# Computed Binding Determinants of a Helical Minibinder on a DUF5753 Domain

An exposed strand tyrosine, which can offer both its ring and its backbone to a partner, is the most distinctive residue of the site studied here, on the DUF5753 domain-containing protein from Actinomadura. No experiment informs this account: the structures and the binding effects alike are computed.

Target sequence: MTRRTDKKKAYWDKGDSLLAWTVIDEAVLARPVGGAEVMRKQLEHLLELATLSHVSLRVVPFSSGEHMGLDGSMQIFGLEDRDVAYSGALNGGRLIETPGEVRELSITSDRIGVKAASEEAAREIVEQYLERYT

Starting binder sequence: MAPEIVDEDTGNELTLSLSEPNEDGLYTIELVVNGEPDPPVEIPRAAFVQIASSAILAPIQGLSFEQTVKLLKLMIESQRKKREAEKAAAAQ

In silico complex, binder last:
């Protein structure tokens, strides 16, 4: 029985921390909001998070050529008993707890993830931007 | 010493303190809002680091400090409820 709920229990039983599925648009990496030093520190932290077994990082590359409806980032956080979502936006974002809304965002995240770069390719893209800001 | 941070949206002064780990490797976290502490909670260090790191990725992830603290509280509450339910089921 390999449902999402079964995976959450396994992670908690191992003492792992918060489950996270994150999708970002490559444009987020390309725009040096806060300047090069701020971006460098943030990309270093992003790469550290991406090494965690309970974190999934995907990047929608410019080469995909699609507008995904993603204006920044989308994250699904897996708690022990429910999911919580975050939808980023330029003027701030929303932390979403309502089960119906979380489900809709999870479906959207899955659709975007099918077209996103692999997790390994995503880390390579982030590393390329990190070097540009160093 | 716990760092003191001001939430610019509300003006609240927020302090997080982290105790030394207990015998199970769990850290006790206490959030203090304007000098009034919430009840302390225990979490693995990796969970705290992940939540705190999310807050400092604001241009990429967008969570405010207050949203990050709320997410931490939700995670801790969920973990506590799950453990209580497991204890109750085992006692039946």
């Amino acid at each position: 029985m390999t449902r999402r709920t079964d995976k959450k229990k396994a992670y908690w039983d191992k003492g792992d921390s918060l489950l996270a599925w994150t999708v970002i648009d490559e444009a987020v990496l390309a725009r040096p909001v806060g300047g090069a030093e701020v971006m460098r520190k943030q990309l270093e932290h992003l790469l550290e998070l991406a090494t965690l077994s309970h974190v999934s990082l995907r990047v929608v590359p410019f080469s995909s050529g699609e507008h995904m409806g993603l204006d920044g980032s989308m994250q699904i956080f897996g708690l022990e008993d429910r999911d919580v979502a975050y939808s980023g936006a330029l003027n701030g974002g929303r932390l979403i707890e309502t089960p119906g809304e979380v489900r809709e965002l999870s479906i959207t995240s899955d659709r975007i993830g099918v077209k996103a770069a692999s997790e390994e390719a995503a880390r390579e893209i982030v590393e390329q931007y990190l070097e540009r800001y160093t | 010493m716990a760092p003191e941070i001001v939430d610019e949206d509300t003006g609240n002064e927020l302090t997080l303190s982290l105790s030394e780990p207990n015998e199970d490797g769990l850290y006790t976290i206490e959030l203090v809002v304007n000098g009034e502490p919430d009840p302390p909670v225990e979490i693995p260090r990796a969970a705290f680091v992940q939540i705190a790191s999310s807050a400092i990725l604001a241009p990429i992830q967008g969570l405010s400090f207050e949203q990050t603290v709320k997410l931490l509280k939700l995670m801790i509450e969920s973990q506590r409820k799950k453990r209580e339910a497991e204890k109750a089921a085992a006692a039946q």

The tyrosine is Y86 of the target. Around it lie a greasy loop residue, L18, a helical stretch including Q42, H45 and L49, and an acidic rim formed by E80, D81 and E97. The 92-residue binder meets this surface with two helices and the short loop between them. In the starting model, binder Q50 on helix 1 hydrogen-bonds through its side chain to the backbone of L18, the backbones of binder Q61, G62 and L63 bond to Y86, and binder K70 on helix 2 forms a salt bridge with E97. Each candidate below is compared with the incumbent, the best design so far.

## 1. G62Y and L74T

The candidate combines two replacements, G62Y in the inter-helix loop and L74T on helix 2. The interface with the target after G62Y and L74T is plausibly less stable, and the starting design remains the incumbent. Before the change, the backbone of G62 bonds to the target's Y86 and L74 rests against E97. The candidate has no reliably modelled placement, so its new contacts cannot be read. A bulky ring in place of glycine may crowd the loop, but the two replacements are not separated.

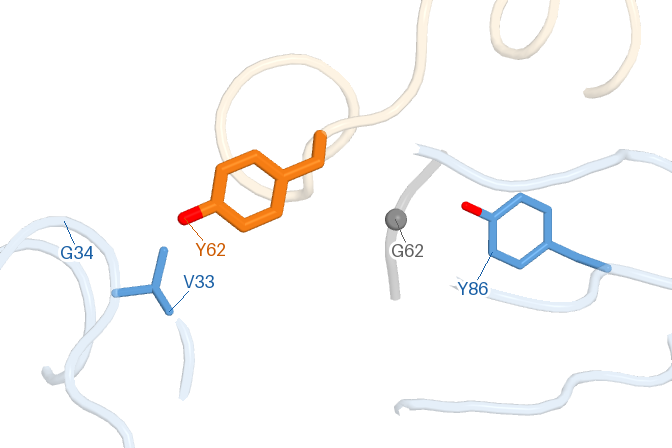
Close-up of G62Y, laid onto the earlier design's pose, with the old side chain gray, the new one orange and the target's V33, G34 and Y86 blue. Each close-up shows one of several predicted models, with close polar atoms joined by dashes; a bond that most other predictions lack is treated as absent in the text.

## 2. P59L

With the incumbent as the baseline, P59L, near the end of helix 1, is predicted to keep affinity for the target about level, and it is not carried forward. P59 has only slight contact with the target's V33 and Q42, and L59 has no lasting contact at all. Elsewhere, binder S53 gains contact with H45 and binder K82 with W12. The small role of this side chain in either model plausibly explains why so little changes.

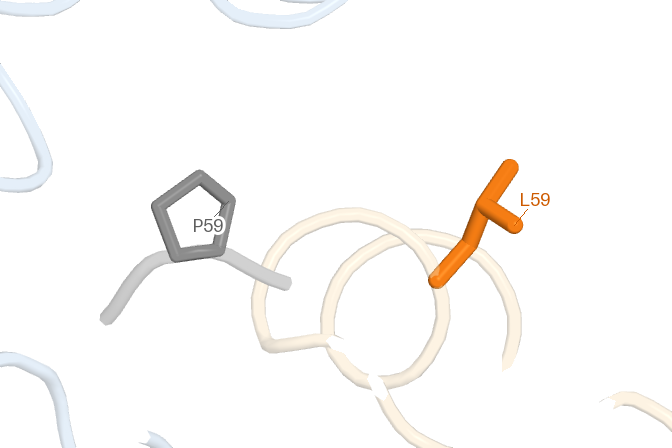
Close-up of P59L, with the old binder laid onto the new pose; no target residue is close enough to be drawn.

## 3. A85R

Under A85R, toward the end of helix 2, affinity for the target is predicted to go up, and the candidate becomes the incumbent. A85 makes no steady contact with the target. R85 forms a salt bridge with the target's E80. The likely reason is charge: a long, positively charged side chain suits an acidic rim that the small, neutral alanine leaves unused.

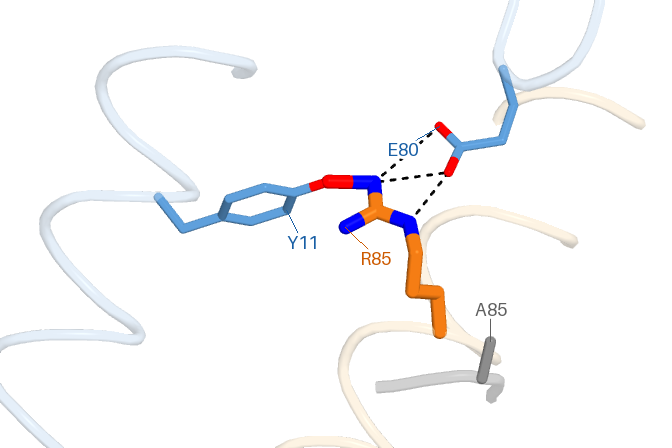
Close-up of A85R, with the old binder laid onto the new pose and the target's Y11 and E80 drawn.

## 4. L26N

L26N, in a binder loop, is expected to leave the binder's hold on the target looser than the incumbent's, so the A85R design stays in place. Neither L26 nor N26 makes steady contact with the target. The one recorded loss is at a distance, where binder A46 no longer meets the target's D16. These contacts do not explain the result; an effect on the binder's own fold is possible but not shown.

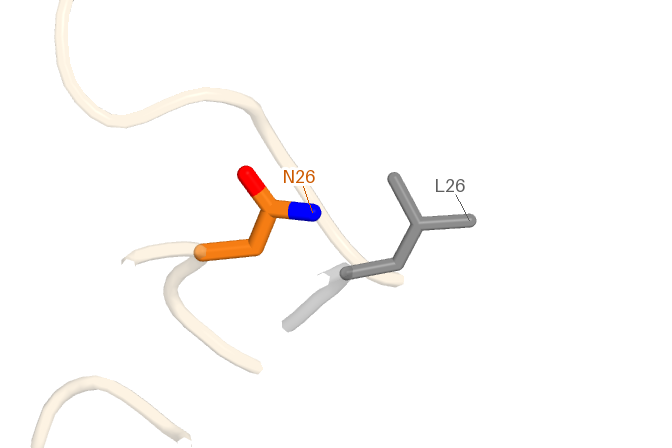
Close-up of L26N, with the old binder laid onto the new pose; no target residue is close enough to be drawn.

## 5. K81S

If K81S is introduced on helix 2, binding to the target is predicted to weaken, and the incumbent is kept. K81 lies against the target's E80 and forms a salt bridge with D81. S81 only grazes E80, and the salt bridge is gone. Contacts from binder A46 to D16 and from binder L57 to Q42 also disappear. Serine is short and uncharged, so it plausibly cannot replace lysine beside these two acids.

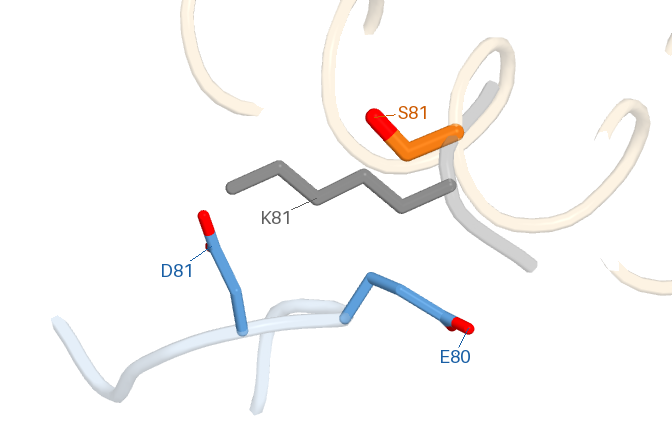
Close-up of K81S, with the target's E80 and D81 drawn.

## 6. Q50E and I60E

Two replacements on helix 1, Q50E and I60E, make up this candidate. The interface with the target after both is plausibly less stable, and the incumbent does not change. Q50 touches the target's L18 and L49 and hydrogen-bonds to the backbone of L18; E50 touches L18 and H54 without that bond. I60 lightly meets V38 and Q42, while E60 lightly meets V33. The binder also settles differently, losing contacts from P44 and A46 to D16 and from V49 to E48, though S54 gains F77 and A58 gains V33. Placing acids near nonpolar target residues may be unfavorable, but the pair leaves each share unknown.

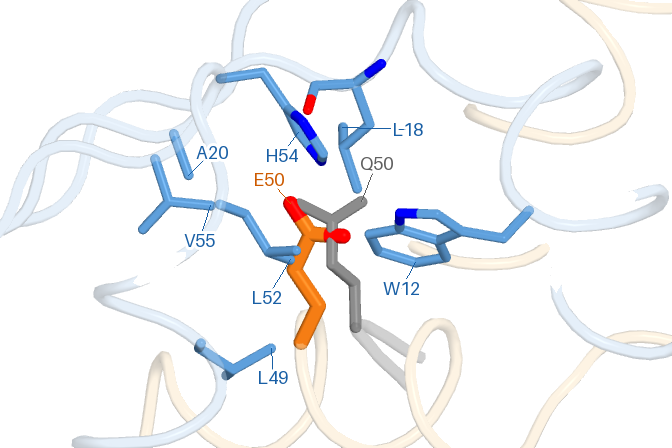
Close-up of Q50E, with the target's W12, L18, A20, L49, L52, H54 and V55 drawn.

## 7. Q61T

With the incumbent as the baseline, Q61T, at the end of helix 1, is predicted to lower affinity for the target, and it is dropped. Q61 hydrogen-bonds to the target's S73. T61 gives up that bond, although it touches S73 and Y86 and gains a backbone-to-backbone bond with A89. Binder A46, L57 and K70 lose their contacts with D16, Q42 and E97 respectively. Threonine's shorter side chain, lacking the amide, is a plausible cause.

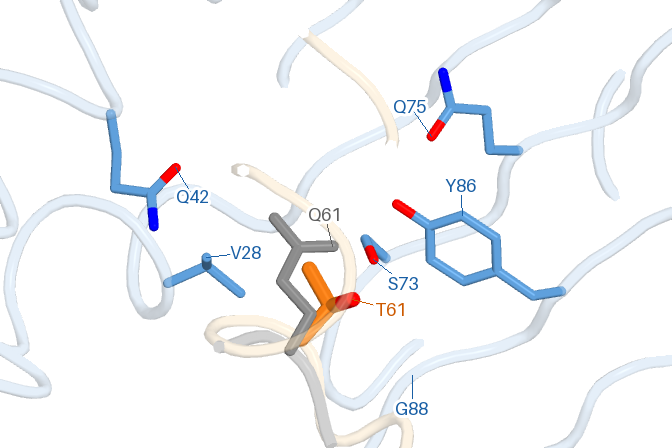
Close-up of Q61T, with the target's V28, Q42, S73, Q75, Y86 and G88 drawn.

## 8. P44V

Under P44V, in the loop before helix 1, affinity for the target is predicted to rise, and V44 joins R85 in the incumbent. P44 sits against the target's D16, whereas V44 sits against the neighboring G15. At the far end of the interface, binder R85 now lies along E80 and gains a salt bridge with D81. Against that, A46 loses D16 and K82 loses a hydrogen bond to the backbone of G15. With gains and losses so mixed, the contacts do not settle why the candidate improves.

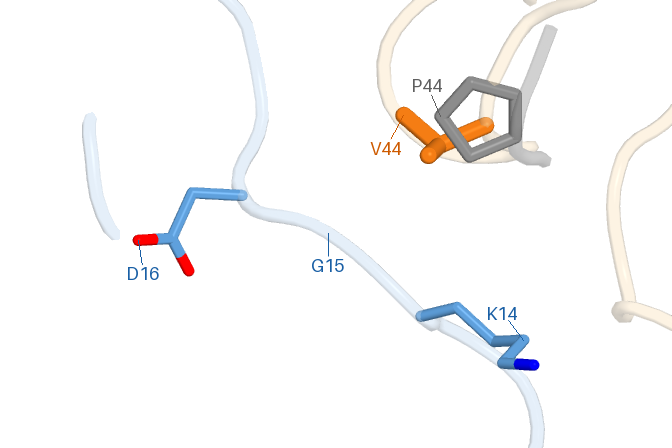
Close-up of P44V, with the target's K14, G15 and D16 drawn.

## 9. K82P

K82P, within helix 2, is expected to leave the binder's hold on the target far looser than before, so the incumbent stands. K82 lies against the target's E80. The candidate has no dependable modelled placement, and nothing can be said about contacts from P82. Proline is a poor fit inside a helix and carries no positive charge, which plausibly accounts for the large loss.

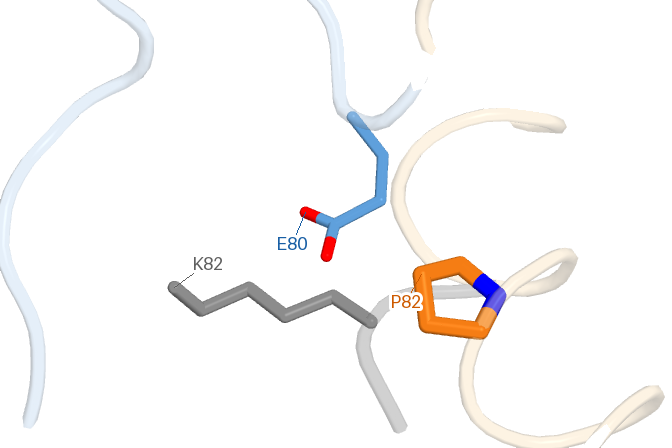
Close-up of K82P, laid onto the earlier design's pose, with the target's E80 drawn.

## 10. R45L and L57M

If R45L and L57M are introduced together on helix 1, binding to the target is predicted to weaken greatly, and neither is retained. R45 comes only marginally near the target's E48, and L57 sits against Q42. The model of the candidate is too uncertain to show what L45 or M57 does. Removing a positive charge near E48 could contribute, but the result cannot be assigned to either replacement.

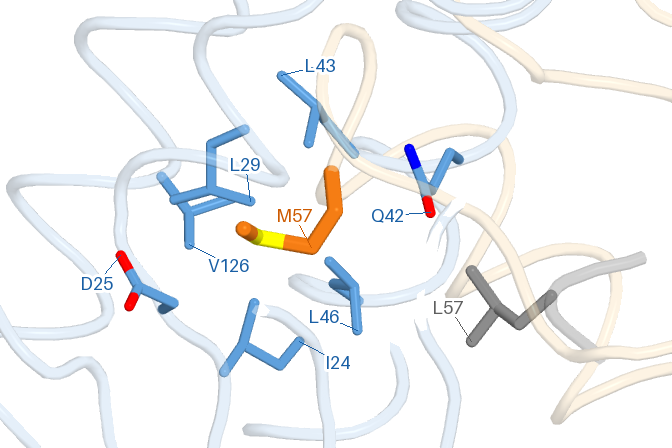
Close-up of L57M, laid onto the earlier design's pose, with the target's I24, D25, L29, Q42, L43, L46 and V126 drawn.

## 11. S54I

The interface with the target after S54I, on helix 1, is plausibly far less stable, and the incumbent keeps its serine. S54 makes faint contact with the target's F77, and I54 makes a fuller one. The backbone of binder I56 also gains a hydrogen bond to Q42, while K81 loses its contact with E80. On these contacts alone so large a drop is not explained: added greasy contact is no guarantee of predicted gain.

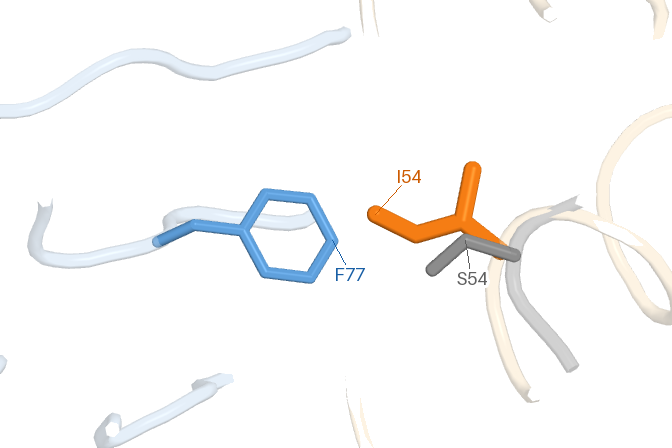
Close-up of S54I, with the target's F77 drawn.

## 12. Q50I and I60D

The pair Q50I and I60D returns to two helix 1 positions. With the incumbent as the baseline, it is predicted to lower affinity for the target by a large margin, and it is set aside. Q50 touches the target's S17, L18, L49 and V55 and hydrogen-bonds to the backbone of L18; I50 keeps none of this. D60 trades contact with V33 for a salt bridge with R31. The binder moves on the surface, V49 loses E48, and S53 loses L49. P59 gains V33, and Q61 exchanges its side-chain bond to S73 for a backbone bond to Y86. Isoleucine cannot make glutamine's side-chain hydrogen bond, a plausible factor, though this pair alone does not isolate it.

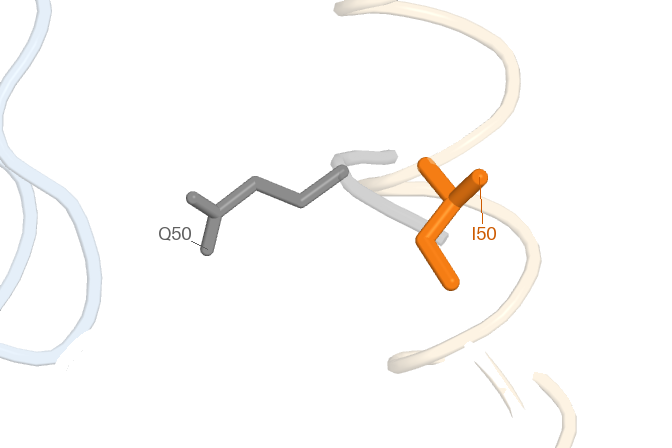
Close-up of Q50I from the paired candidate, with the old binder laid onto the new pose; no target residue is close enough to be drawn.

## 13. Q50I

Under Q50I alone, affinity for the target is predicted to fall sharply, and Q50 stays in the incumbent. Again I50 has no steady contact with the target, the binder shifts, and contacts from V49 to E48 and from S53 to L49 vanish. Q61 loses its bond to S73 but meets A89. This single replacement is therefore enough for a large predicted loss without any change at position 60. The missing side-chain hydrogen bond remains the plainest explanation.

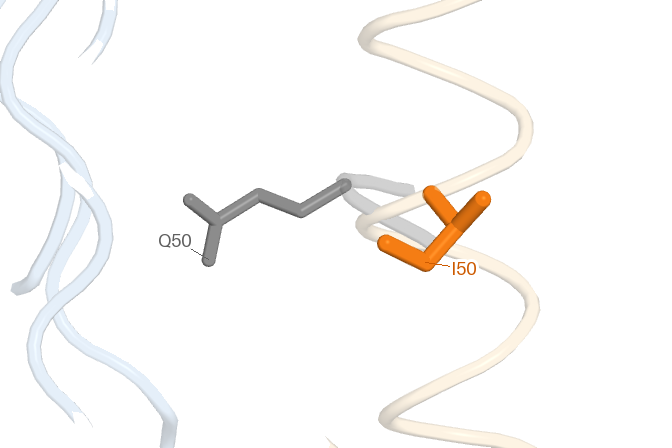
Close-up of Q50I alone, with the old binder laid onto the new pose; no target residue is close enough to be drawn.

## 14. L57Y and K70N

L57Y on helix 1 and K70N on helix 2, taken together, are expected to leave the binder's hold on the target looser, and the incumbent is unchanged. Y57 keeps the contact with the target's Q42 and adds V28. K70 rests on L95 and forms a salt bridge with E97; N70 merely skims L95 and loses the salt bridge. Loss of lysine's charge is the likelier culprit, but the two replacements are not tested apart.

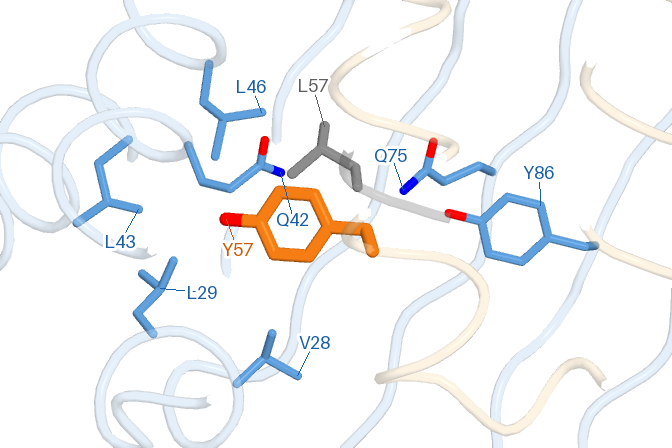
Close-up of L57Y, with the target's V28, L29, Q42, L43, L46, Q75 and Y86 drawn.

## 15. Q61N

If Q61N is introduced at the end of helix 1, binding to the target is predicted to weaken greatly, and glutamine is kept. Q61 hydrogen-bonds to the target's S73, Q75 and Y86, with a further backbone-to-backbone bond to A89. N61 retains the bond to S73 and contact with Y86 but loses the rest. L74 also loses E97, and R85 loses its salt bridge with D81. Asparagine has the same amide on a shorter side chain, so reach plausibly matters here.

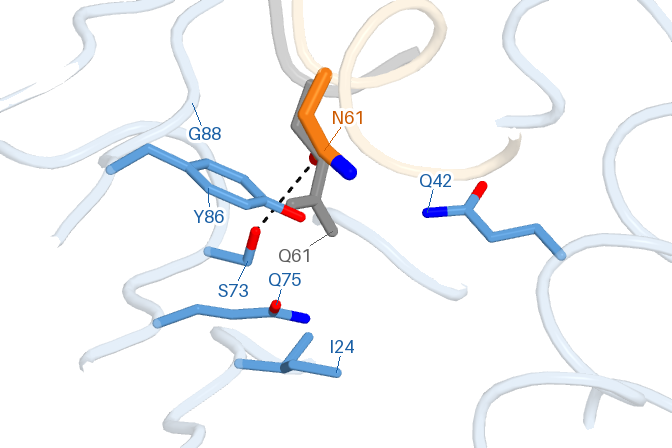
Close-up of Q61N, with the target's I24, Q42, S73, Q75, Y86 and G88 drawn.

## 16. Q67H

The interface with the target after Q67H, on helix 2, is plausibly less stable, and the incumbent is retained. Q67 has light contact with the target's G93, R94 and L95, while H67 sits more firmly against L95. Binder V49 also gains L52. The contacts favor the candidate if anything, so they do not explain its poorer predicted binding.

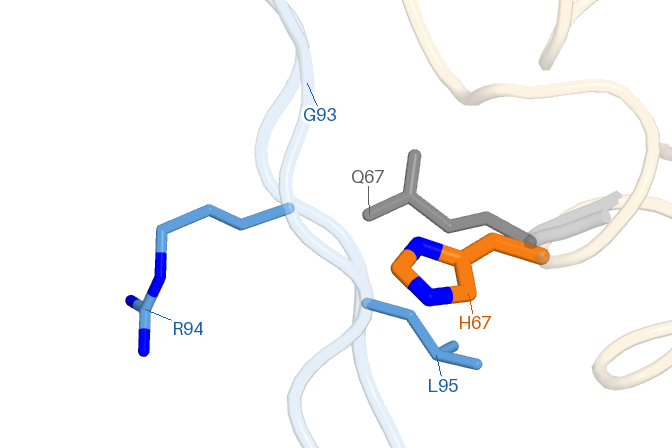
Close-up of Q67H, with the target's G93, R94 and L95 drawn.

## 17. I56V

With the incumbent as the baseline, I56V, on helix 1, is predicted to raise affinity for the target, and V56 joins V44 and R85. Both I56 and V56 sit against the target's H45. Around them, L57 gains H45, K81 gains D81, and Q61 swaps its hydrogen bond to S73 for one to Q42. Valine is slightly smaller yet still nonpolar, which may let its neighbors fit more closely.

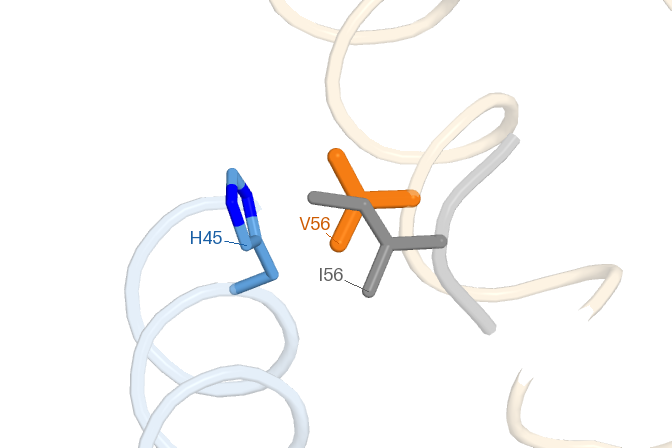
Close-up of I56V, with the target's H45 drawn.

## 18. A46E and L63R

The candidate pairs A46E on helix 1 with L63R in the inter-helix loop. Under these replacements, affinity for the target is predicted to go up, and both enter the incumbent. A46 only brushes the target's S17 and L52; E46 rests on both and hydrogen-bonds to the side chain and backbone of S53. L63 touches Y86 and G93; R63 keeps Y86, bonds to it through its backbone, and hydrogen-bonds to Q75. V56 gains a backbone bond to Q42, P59 gains Q42, and I60 trades V38 for V28, while A58 loses Y86 and Q61 loses its bond to Q42. Polar side chains plausibly suit the polar partners S53 and Q75, but the gain belongs to the pair.

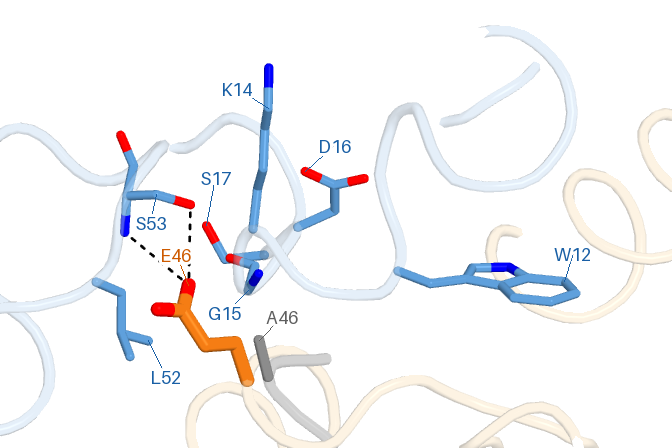
Close-up of A46E, with the target's W12, K14, G15, D16, S17, L52 and S53 drawn.

## The overall best design

The last incumbent is the best overall. It carries P44V, A46E, I56V, L63R and A85R, and its predicted binding is far stronger than that of the starting design.

Final binder sequence: MAPEIVDEDTGNELTLSLSEPNEDGLYTIELVVNGEPDPPVEIVREAFVQIASSAVLAPIQGRSFEQTVKLLKLMIESQRKKREREKAAAAQ

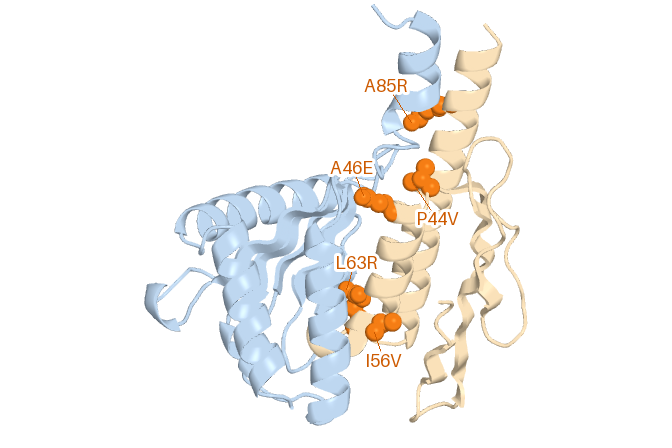
The whole final complex, with the target pale blue, the binder pale orange and the side chains that differ from the start shown as orange spheres.

## What this target wants from a binder

The predictions favor polar precision at the center of the site. Position 50 should stay glutamine, whose side chain reaches the backbone of L18: isoleucine alone is predicted to be very costly, and glutamate also does poorly, though only in a pair. Position 61 likewise favors glutamine, since both threonine and asparagine are predicted to weaken binding. Position 67 favors glutamine over histidine, for reasons the contacts leave open.

Along the acidic rim, the predictions favor long, positive side chains: lysine at 81 and arginine at 85, facing E80 and D81. Lysine at 70, facing E97, is a reasonable choice, though its loss was tested only alongside another change. Proline at 82 is best avoided.

Against H45, a compact nonpolar residue works, with valine predicted to beat isoleucine at 56. Glutamate at 46 and arginine at 63 offer hydrogen bonds to S53 and Q75, but their benefit is established only jointly. Valine at 44 is favored without a clear cause.

More contact is not always better: isoleucine at 54 gains F77 and is still predicted to lose badly. Acids at 60, and changes at 57 or 62, appear only in losing combinations, so caution there is sensible but unproven. Position 59 tolerates leucine, and position 26 favors leucine despite never touching the target.